Designing a minibinder against a Mesorhizobium DUF4760 domain-containing protein

The target sequence: MSEAVAKDSWLGWFLAGMTPGDWVNACLLLVGILTLLWTARSLRLQSKAQDFASFLSLSDRFSTAWRRFRQTSDDDWKRYEFAEILNLIESACHFYNKGALHGVTRDVYGLYLKEVIRDIHKNDFAVTTMKEALSGPDTFFHIRRFARMHDIEGAPHQ

The starting binder, 68 residues long: DREREMERLSRILLKLFRKKKKKAKNKKEFEKLVEDFTVLLLVLGFYYDNGELAPFFFSLFKREVKKN

Predicted structure:
């Protein structure tokens, strides 16, 4: 009640004290502030979208490599395709372990990698090939670290 | 295969949303969570450009939002 009346009087008093140039400057400042706030919000949303899009590119590359691996019947070619899959997963685990991801995107990334590793363990050829590839204690360090971190059967013990 | 991968990712997103929605302390945190997942589902839909799966998973997401 009185606040609404005081607001009208206060605003009228304030506006009456401004020159035409002051009005223009005030509007420009307000527009500038609003533009900065809108831009900041847009950049945060864009950054989230870009991070997730990068992850989707990774998942697409894995899906393609996994399909090629499953469709190949020649053992030597199959081992080659699986080596590419392991290198891809090692790079992904390295990026995850490094702590470069935050928030929901990190959680999605982790859950995806867990499912990928589980898919590998369902394939007998992949398990055998992985045992051969992980025979040394220093090979595929980040896959091993990720598996220990998430309590997943990863690499055979050295 | 793109369709299967989109299904996997959508399922992961919905599972994670259900989990995080239980941990939301107030309406403000819930609304931020909804905004974040809306962005992720939109990006997923644009990336795979699947006119059947994208609306389906988005409707499932909206149902989860309404349960809260």
């Amino acid at each position: 009640m009185s606040e609404a009346v005081a607001k009208d009087s206060w605003l009228g008093w304030f506006l009456a004290g401004m020159t035409p140039g002051d009005w223009v400057n005030a509007c420009l400042l307000l527009v500038g502030i609003l533009t900065l706030l809108w831009t900041a919000r847009s950049l945060r949303l864009q950054s989230k979208a870009q991070d997730f899009a990068s992850f989707l590119s990774l998942s697409d590359r894995f899906s393609t490599a996994w399909r090629r691996f499953r469709q190949t019947s020649d053992d030597d070619w199959k081992r080659y395709e699986f080596a590419e899959i392991l290198n891809l997963i090692e790079s992904a685990c390295h990026f995850y372990n490094k702590g470069a991801l935050h928030g929901v995107t990190r959680d999605v990334y982790g859950l995806y990698l867990k499912e990928v590793i589980r898919d590998i363990h369902k394939n007998d050829f992949a398990v055998t090939t992985m045992k051969e590839a992980l025979s040394g204690p220093d090979t595929f360090f980040h896959i091993r670290r990720f598996a220990r971190m998430h309590d997943i059967e990863g690499a055979p013990h050295q | 295969d793109r369709e299967r991968e989109m299904e996997r990712l959508s399922r992961i997103l919905l599972k994670l949303f259900r989990k995080k929605k239980k941990k939301a302390k107030n309406k403000k945190e819930f609304e931020k969570l909804v905004e974040d997942f809306t962005v992720l589902l939109l990006v997923l839909g644009f990336y795979y450009d699947n006119g059947e799966l994208a609306p389906f998973f988005f409707s499932l997401f909206k149902r989860e939002v309404k349960k809260n």

The site on the target was largely helical. Its nonpolar surface included Phe52, Phe55, Leu56, Val104, Val108 and Tyr112, accompanied by basic Arg41, Arg44 and Lys48 and acidic Asp60, Asp107, Glu115 and Asp119. The binder met it with two helices.

All structures and outcomes here are a model's predictions, plausible but untested by experiment. Each trial added mutations to the parent sequence, meaning the best design so far, and was compared with it. Only improvements were carried forward.

1. We began with D1S/Y47K/Y48F. The binder's Asp1 had paired with target Arg67, while its Tyr47, in helix 2, touched target Leu56 and hydrogen-bonded to Asp60. Its Tyr48 only grazed the site. Computed binding went down sharply. No reliable placement emerged, perhaps because lysine could not replace the tyrosine's ring and hydroxyl.

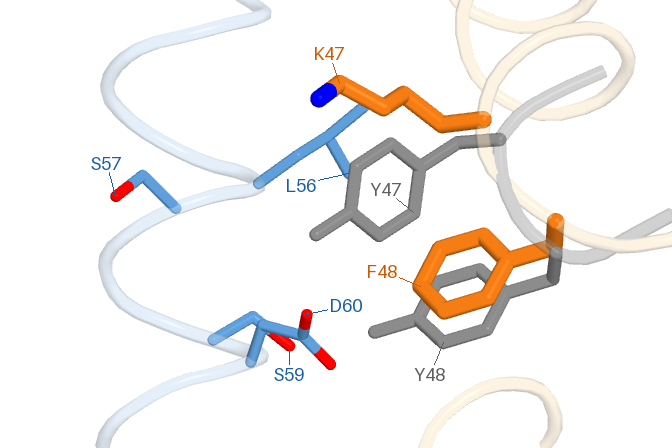
Y47K/Y48F, with old side chains in gray, new ones in orange, and target residues, including Leu56 and Asp60, in blue. The close-ups each come from a single predicted structure, whose polar contacts are dashed; the description keeps to bonds found in a majority of the models.

2. E35Q/L40W/L44M changed helix 2 residues that had contacted, respectively, the target's Arg41, Phe52 with Val104, and Leu56. The modelled interaction stayed about the same. Binder Trp40 additionally reached target Phe55 and Val108 and hydrogen-bonded to Thr105, but the other two new residues made no lasting contact. Gains and losses may have cancelled.

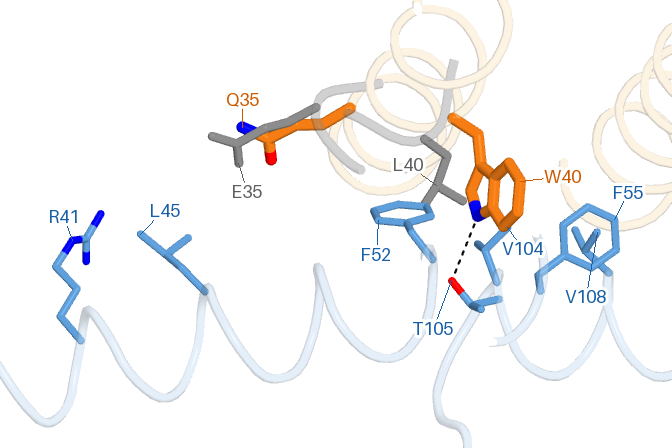
L40W/E35Q beside target Arg41, Phe52, Val104 and Thr105.

3. D1S/R11A/E35L replaced residues that had formed salt bridges with target Arg67, Glu115 and Arg41. The modelled interface deteriorated badly, and the binder's position became uncertain. Losing these charge pairs together was a likely cause.

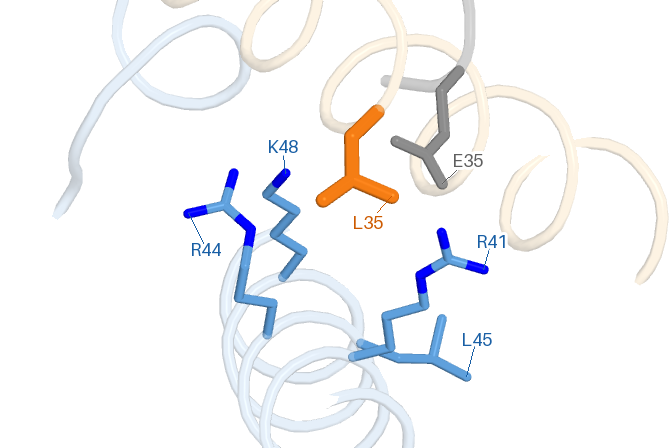
E35L near target Arg41, Arg44, Leu45 and Lys48.

4. Next came E5I/R11W, in helix 1. Binder Glu5 had touched target Ser63 and hydrogen-bonded to Tyr112, and binder Arg11 had paired with target Glu115. The modelled interaction got much weaker, with no dependable arrangement. Presumably the hydrophobic replacements could not reproduce those polar links.

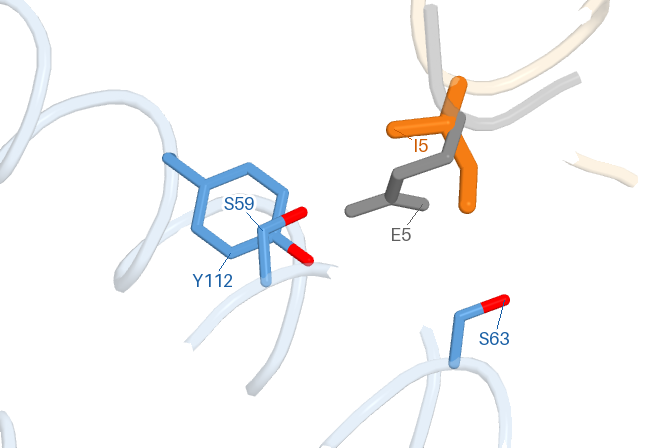
E5I with target Ser59, Ser63 and Tyr112.

5. E5L/L40A altered the binder's contacts with target Ser63 and Tyr112, and with Phe52 and Val104. Computed binding went down. Binder Leu5 lay against target Ser59 and Tyr112 without a hydrogen bond, and binder Ala40 reached only target Phe52. Either loss could have mattered, as could binder Tyr47 letting go of target Asp60.

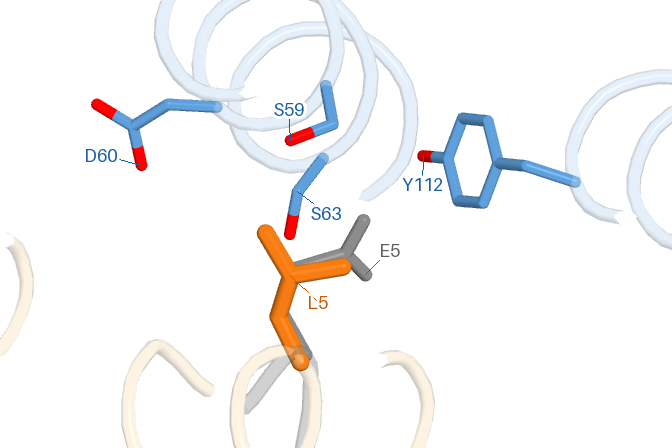
E5L among target Ser59, Asp60, Ser63 and Tyr112.

6. In D1A/L9V/L16Y, the old aspartate had paired with target Arg67. On helix 1, Leu9 had touched target Phe55 and Tyr112, and binder Leu16 had met target Asp107 and Val108. The modelled interface deteriorated. Binder Tyr16 hydrogen-bonded to target Asp107, but binder Lys20 lost its salt bridge there, and binder Val9 missed target Tyr112. The new bond apparently did not repay the losses.

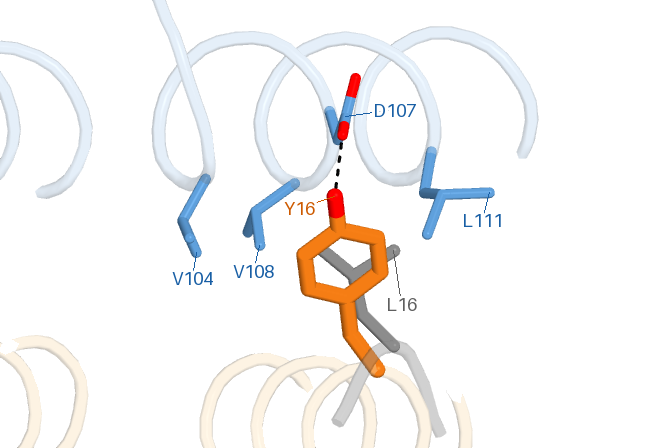
L16Y alongside target Val104, Asp107, Val108 and Leu111.

7. L16M/L40I/Y47E changed residues facing, in turn, target Asp107 and Val108, Phe52 and Val104, and Leu56 and Asp60. Computed binding fell steeply. The binder's Met16 and Ile40 kept their partners, but its Glu47 lost the hydrogen bond to target Asp60. Placing one acid near another was a plausible culprit, though it was not tested alone.

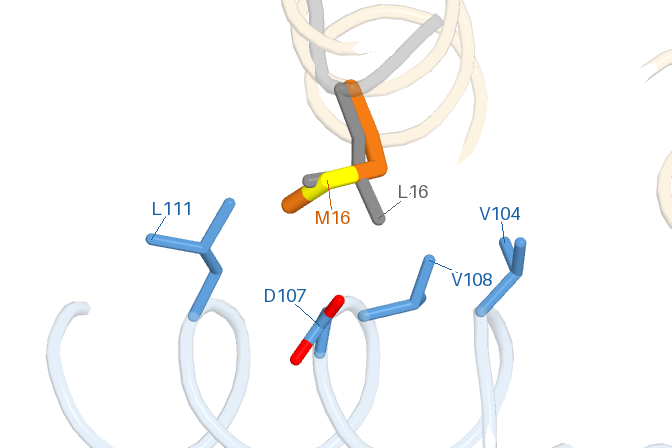
L16M with target Asp107, Val108 and Leu111.

8. E5R/F37I replaced the glutamate bonded to target Tyr112 and a helix 2 ring resting on target Val104. The result was a far weaker modelled interaction, without a well-defined complex. Charge reversal, loss of the ring, or both could have been responsible.

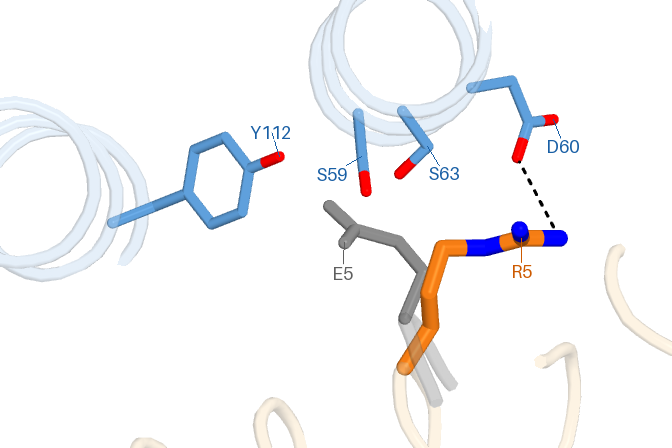
E5R near target Ser59, Asp60, Ser63 and Tyr112.

9. L40Y/L44Y exchanged the helix 2 leucines covering target Phe52, Val104 and Leu56. The modelled interface deteriorated severely, and the binder could not be placed reliably. Tryptophan had been tolerated at position 40, so size there seemed an incomplete explanation. Two rings together, or their hydroxyls, may have fitted poorly.

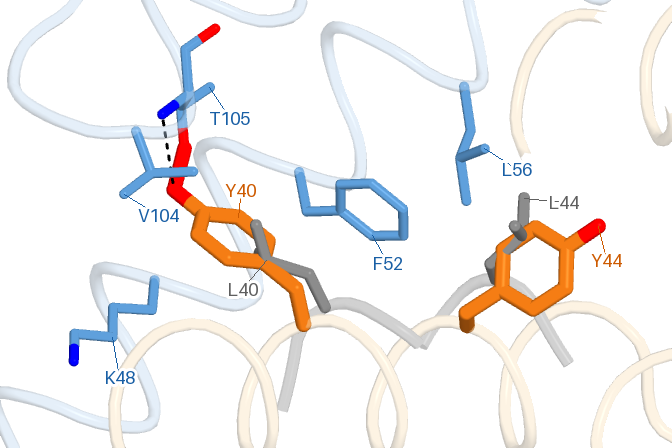
L40Y/L44Y facing target Phe52, Leu56 and Val104.

10. L9D/R11L/L13T returned to helix 1. Binder Leu9 had touched target Phe55 and Tyr112, the arginine had paired with target Glu115, and binder Leu13 had brushed target Phe52 and Val108. Computed binding dropped heavily, leaving no trustworthy placement. Burying a charge against aromatic rings was probably costly, as was removing a salt bridge.

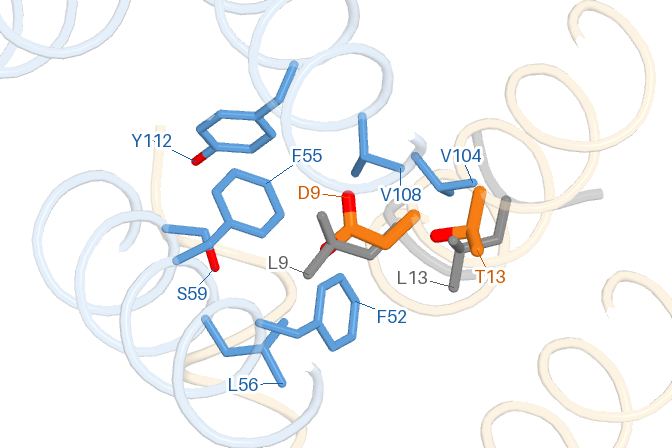
L9D/L13T laid onto the parent's pose, near target Phe52, Phe55, Val108 and Tyr112.

11. L16A/K20E/F37A changed residues gathered around target Val104, Asp107 and Val108, including the lysine paired with that aspartate. The modelled interaction got stronger, and this became the parent sequence. Binder Ala16 kept the leucine's partners, while binder Glu20 touched target Gly103 and Val104, despite lying near the like-charged Asp107. Binder Lys19 took over the salt bridge, and binder Lys15 reached target Leu111. Smaller side chains may have let helix 1 settle differently, but no mutation could be credited alone.

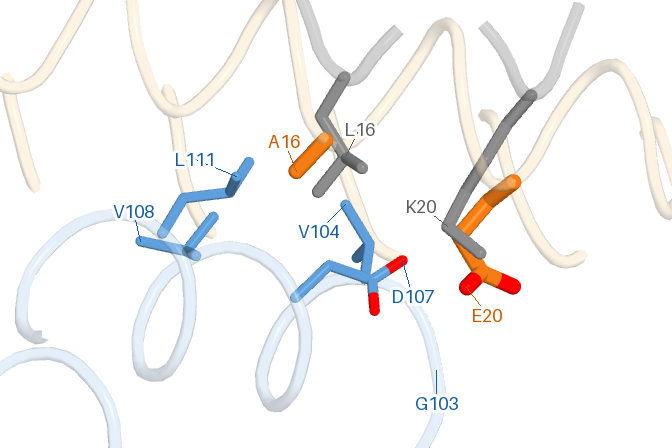
L16A/K20E beside target Gly103, Val104, Asp107 and Val108.

12. V39Y/L40Y followed on helix 2. The valine had touched target Leu45 and Ala49, and the leucine target Lys48, Phe52, Val104 and Thr105. Computed binding went down. Although binder Tyr40 hydrogen-bonded to target Thr105, binder Glu35 lost its salt bridges to target Arg41 and Arg44, suggesting that the rings had shifted the helix.

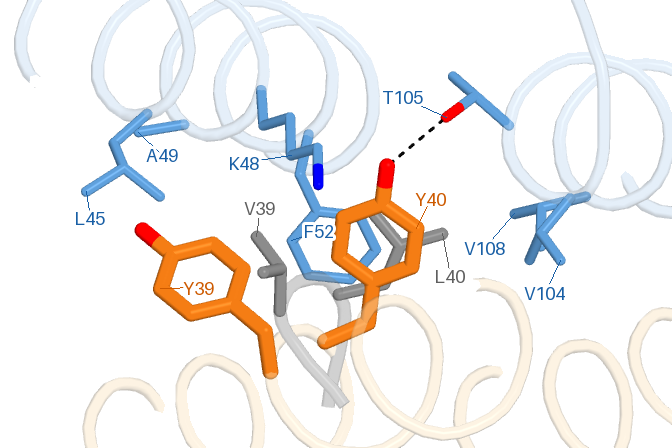
V39Y/L40Y with target Leu45, Ala49, Phe52 and Thr105.

13. D1Y/L40K changed an aspartate that by now had no regular partner and the leucine lying against target Phe52 and Val104. The modelled interaction became much weaker. No clear binding position remained, plausibly because lysine brought charge into a largely nonpolar patch.

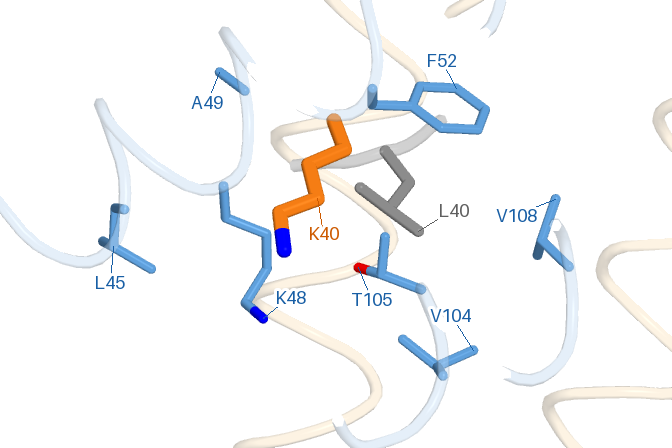
L40K superimposed on the parent's pose, with target Lys48, Phe52 and Val104.

14. With L33V/D36L, the old helix 2 leucine had touched target Val104, and the aspartate had paired with target Arg44 and Lys48. The modelled interface deteriorated greatly, and its geometry became uncertain. Removing an acid from this basic patch was a likely contributor.

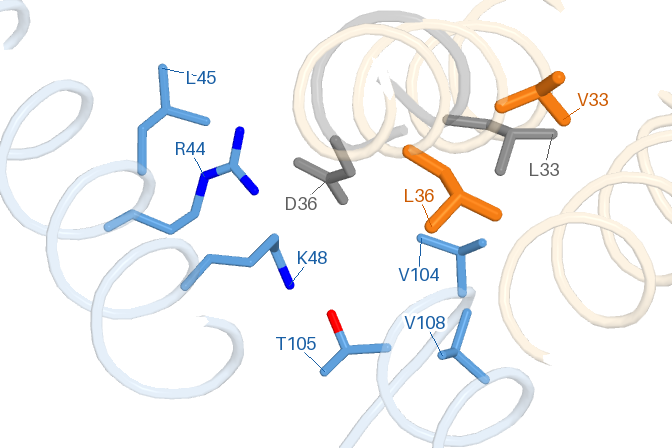
L33V/D36L laid onto the parent's pose, near target Arg44, Lys48 and Val104.

15. K15R/L42T replaced a helix 1 lysine touching target Leu111 and a helix 2 leucine with no persistent target contact. Computed binding went up, and both mutations joined the parent sequence. Binder Arg15 still touched target Leu111 and added a salt bridge to Glu115, while binder Thr42 stayed off the interface. Arginine's longer reach may explain the gain, though its effect was not isolated.

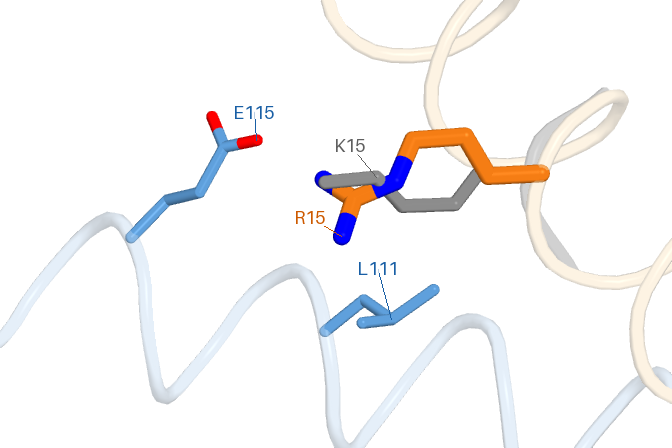
K15R with target Leu111 and Glu115.

16. In R4E/L13I/D36E, the arginine had lacked a regular partner, the leucine had touched target Val108, and the aspartate had paired with target Arg44 and Lys48. Computed binding was essentially unchanged. Binder Ile13 added target Phe52, and binder Glu36 traded target Arg44 for hydrogen bonds to Thr105 and the Val104 backbone. It appeared to be an even exchange.

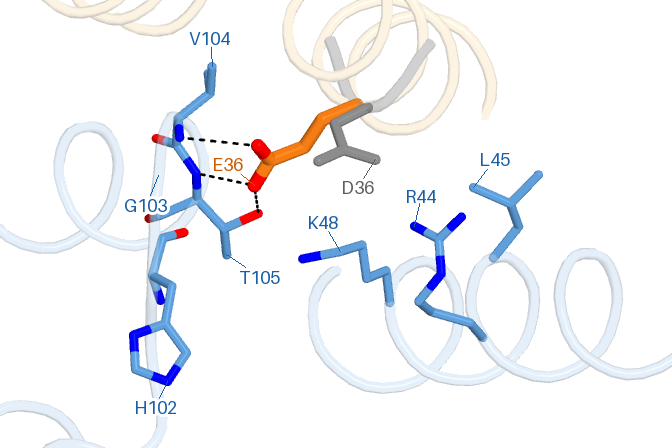
D36E among target Arg44, Lys48, Val104 and Thr105.

17. E20Y/L33I changed the glutamate beside target Gly103, Val104 and Asp107 and a leucine also touching that valine. The modelled interaction got far weaker. Binder Tyr20 kept the same neighbors, binder Ile33 only skimmed target Val104, and binder Leu9 lost target Phe55. These modest changes did not explain so large a drop.

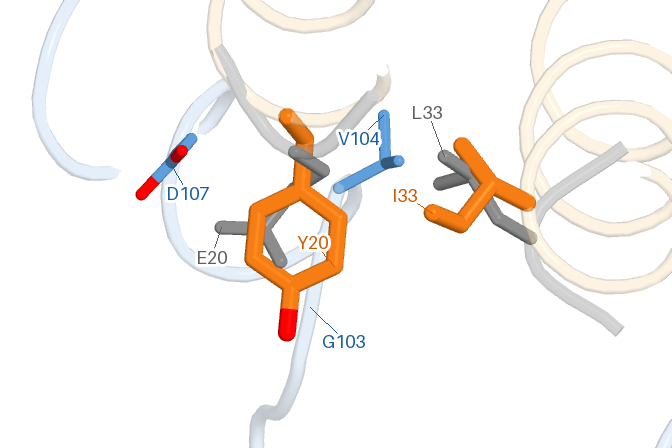
E20Y/L33I beside target Gly103, Val104 and Asp107.

18. F17H/E20L/V39F altered a helix 1 ring grazing target Val104, the glutamate beside target Gly103, Val104 and Asp107, and the valine against target Leu45 and Ala49. Computed binding went down markedly, with no convincing placement. Crowding at binder position 39 or disturbed packing within the binder may have contributed.

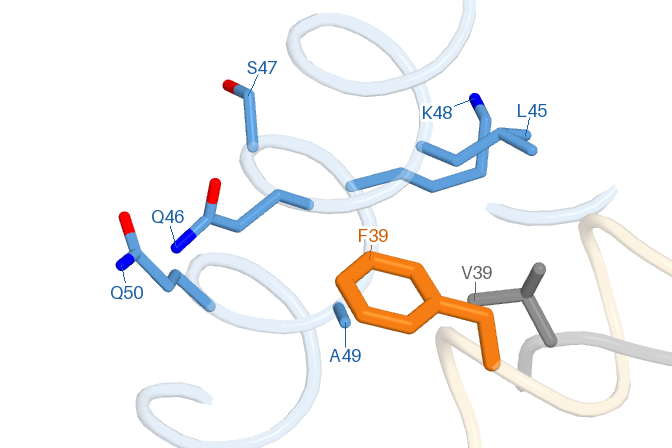
V39F superimposed on the parent's pose, near target Leu45, Lys48 and Ala49.

The best design came from trial 15 and carried L16A/K20E/F37A together with K15R/L42T. Its modelled interaction was far stronger than the starting binder's, and its interface was predicted with confidence.

The final sequence: DREREMERLSRILLRAFRKEKKKAKNKKEFEKLVEDATVLLTVLGFYYDNGELAPFFFSLFKREVKKN

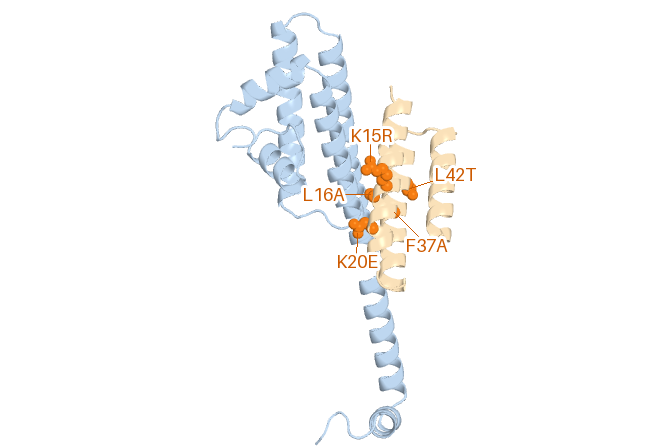
The whole final complex, with the target in pale blue, the binder in pale orange, and side chains that differ from the start as orange spheres.

So what did this target want? The predictions favored a nonpolar center, with the binder's Leu9, Ile12 and Leu13 against target Phe55, Val108, Leu111 and Tyr112, and its Leu33, Val39, Leu40, Val43 and Leu44 across target Leu45, Ala49, Phe52 and Val104. Binder Tyr47 supplied both a ring for target Leu56 and a hydrogen bond for Asp60. Alanines at binder positions 16 and 37 were favored as a set with Glu20.

Around that center, the predictions mostly favored complementary charges. The binder's Arg8, Arg11, Arg15 and Lys19 faced target Asp119, Glu115 and Asp107, and its Glu35 and Asp36 faced target Arg41, Arg44 and Lys48.

Because mutations always came in groups, the warnings remained tentative. The predictions disfavored designs with charges at binder positions 9, 40 or 47, aromatic rings at 39, tyrosine at 40, or nonpolar replacements at 11, 20, 35 or 36. Every design replacing binder Glu5 also lost ground, although that residue held no lasting contact in the final complex. Extra hydrogen bonds did not ensure a gain, and the favored designs kept both the nonpolar center and the salt bridges around it.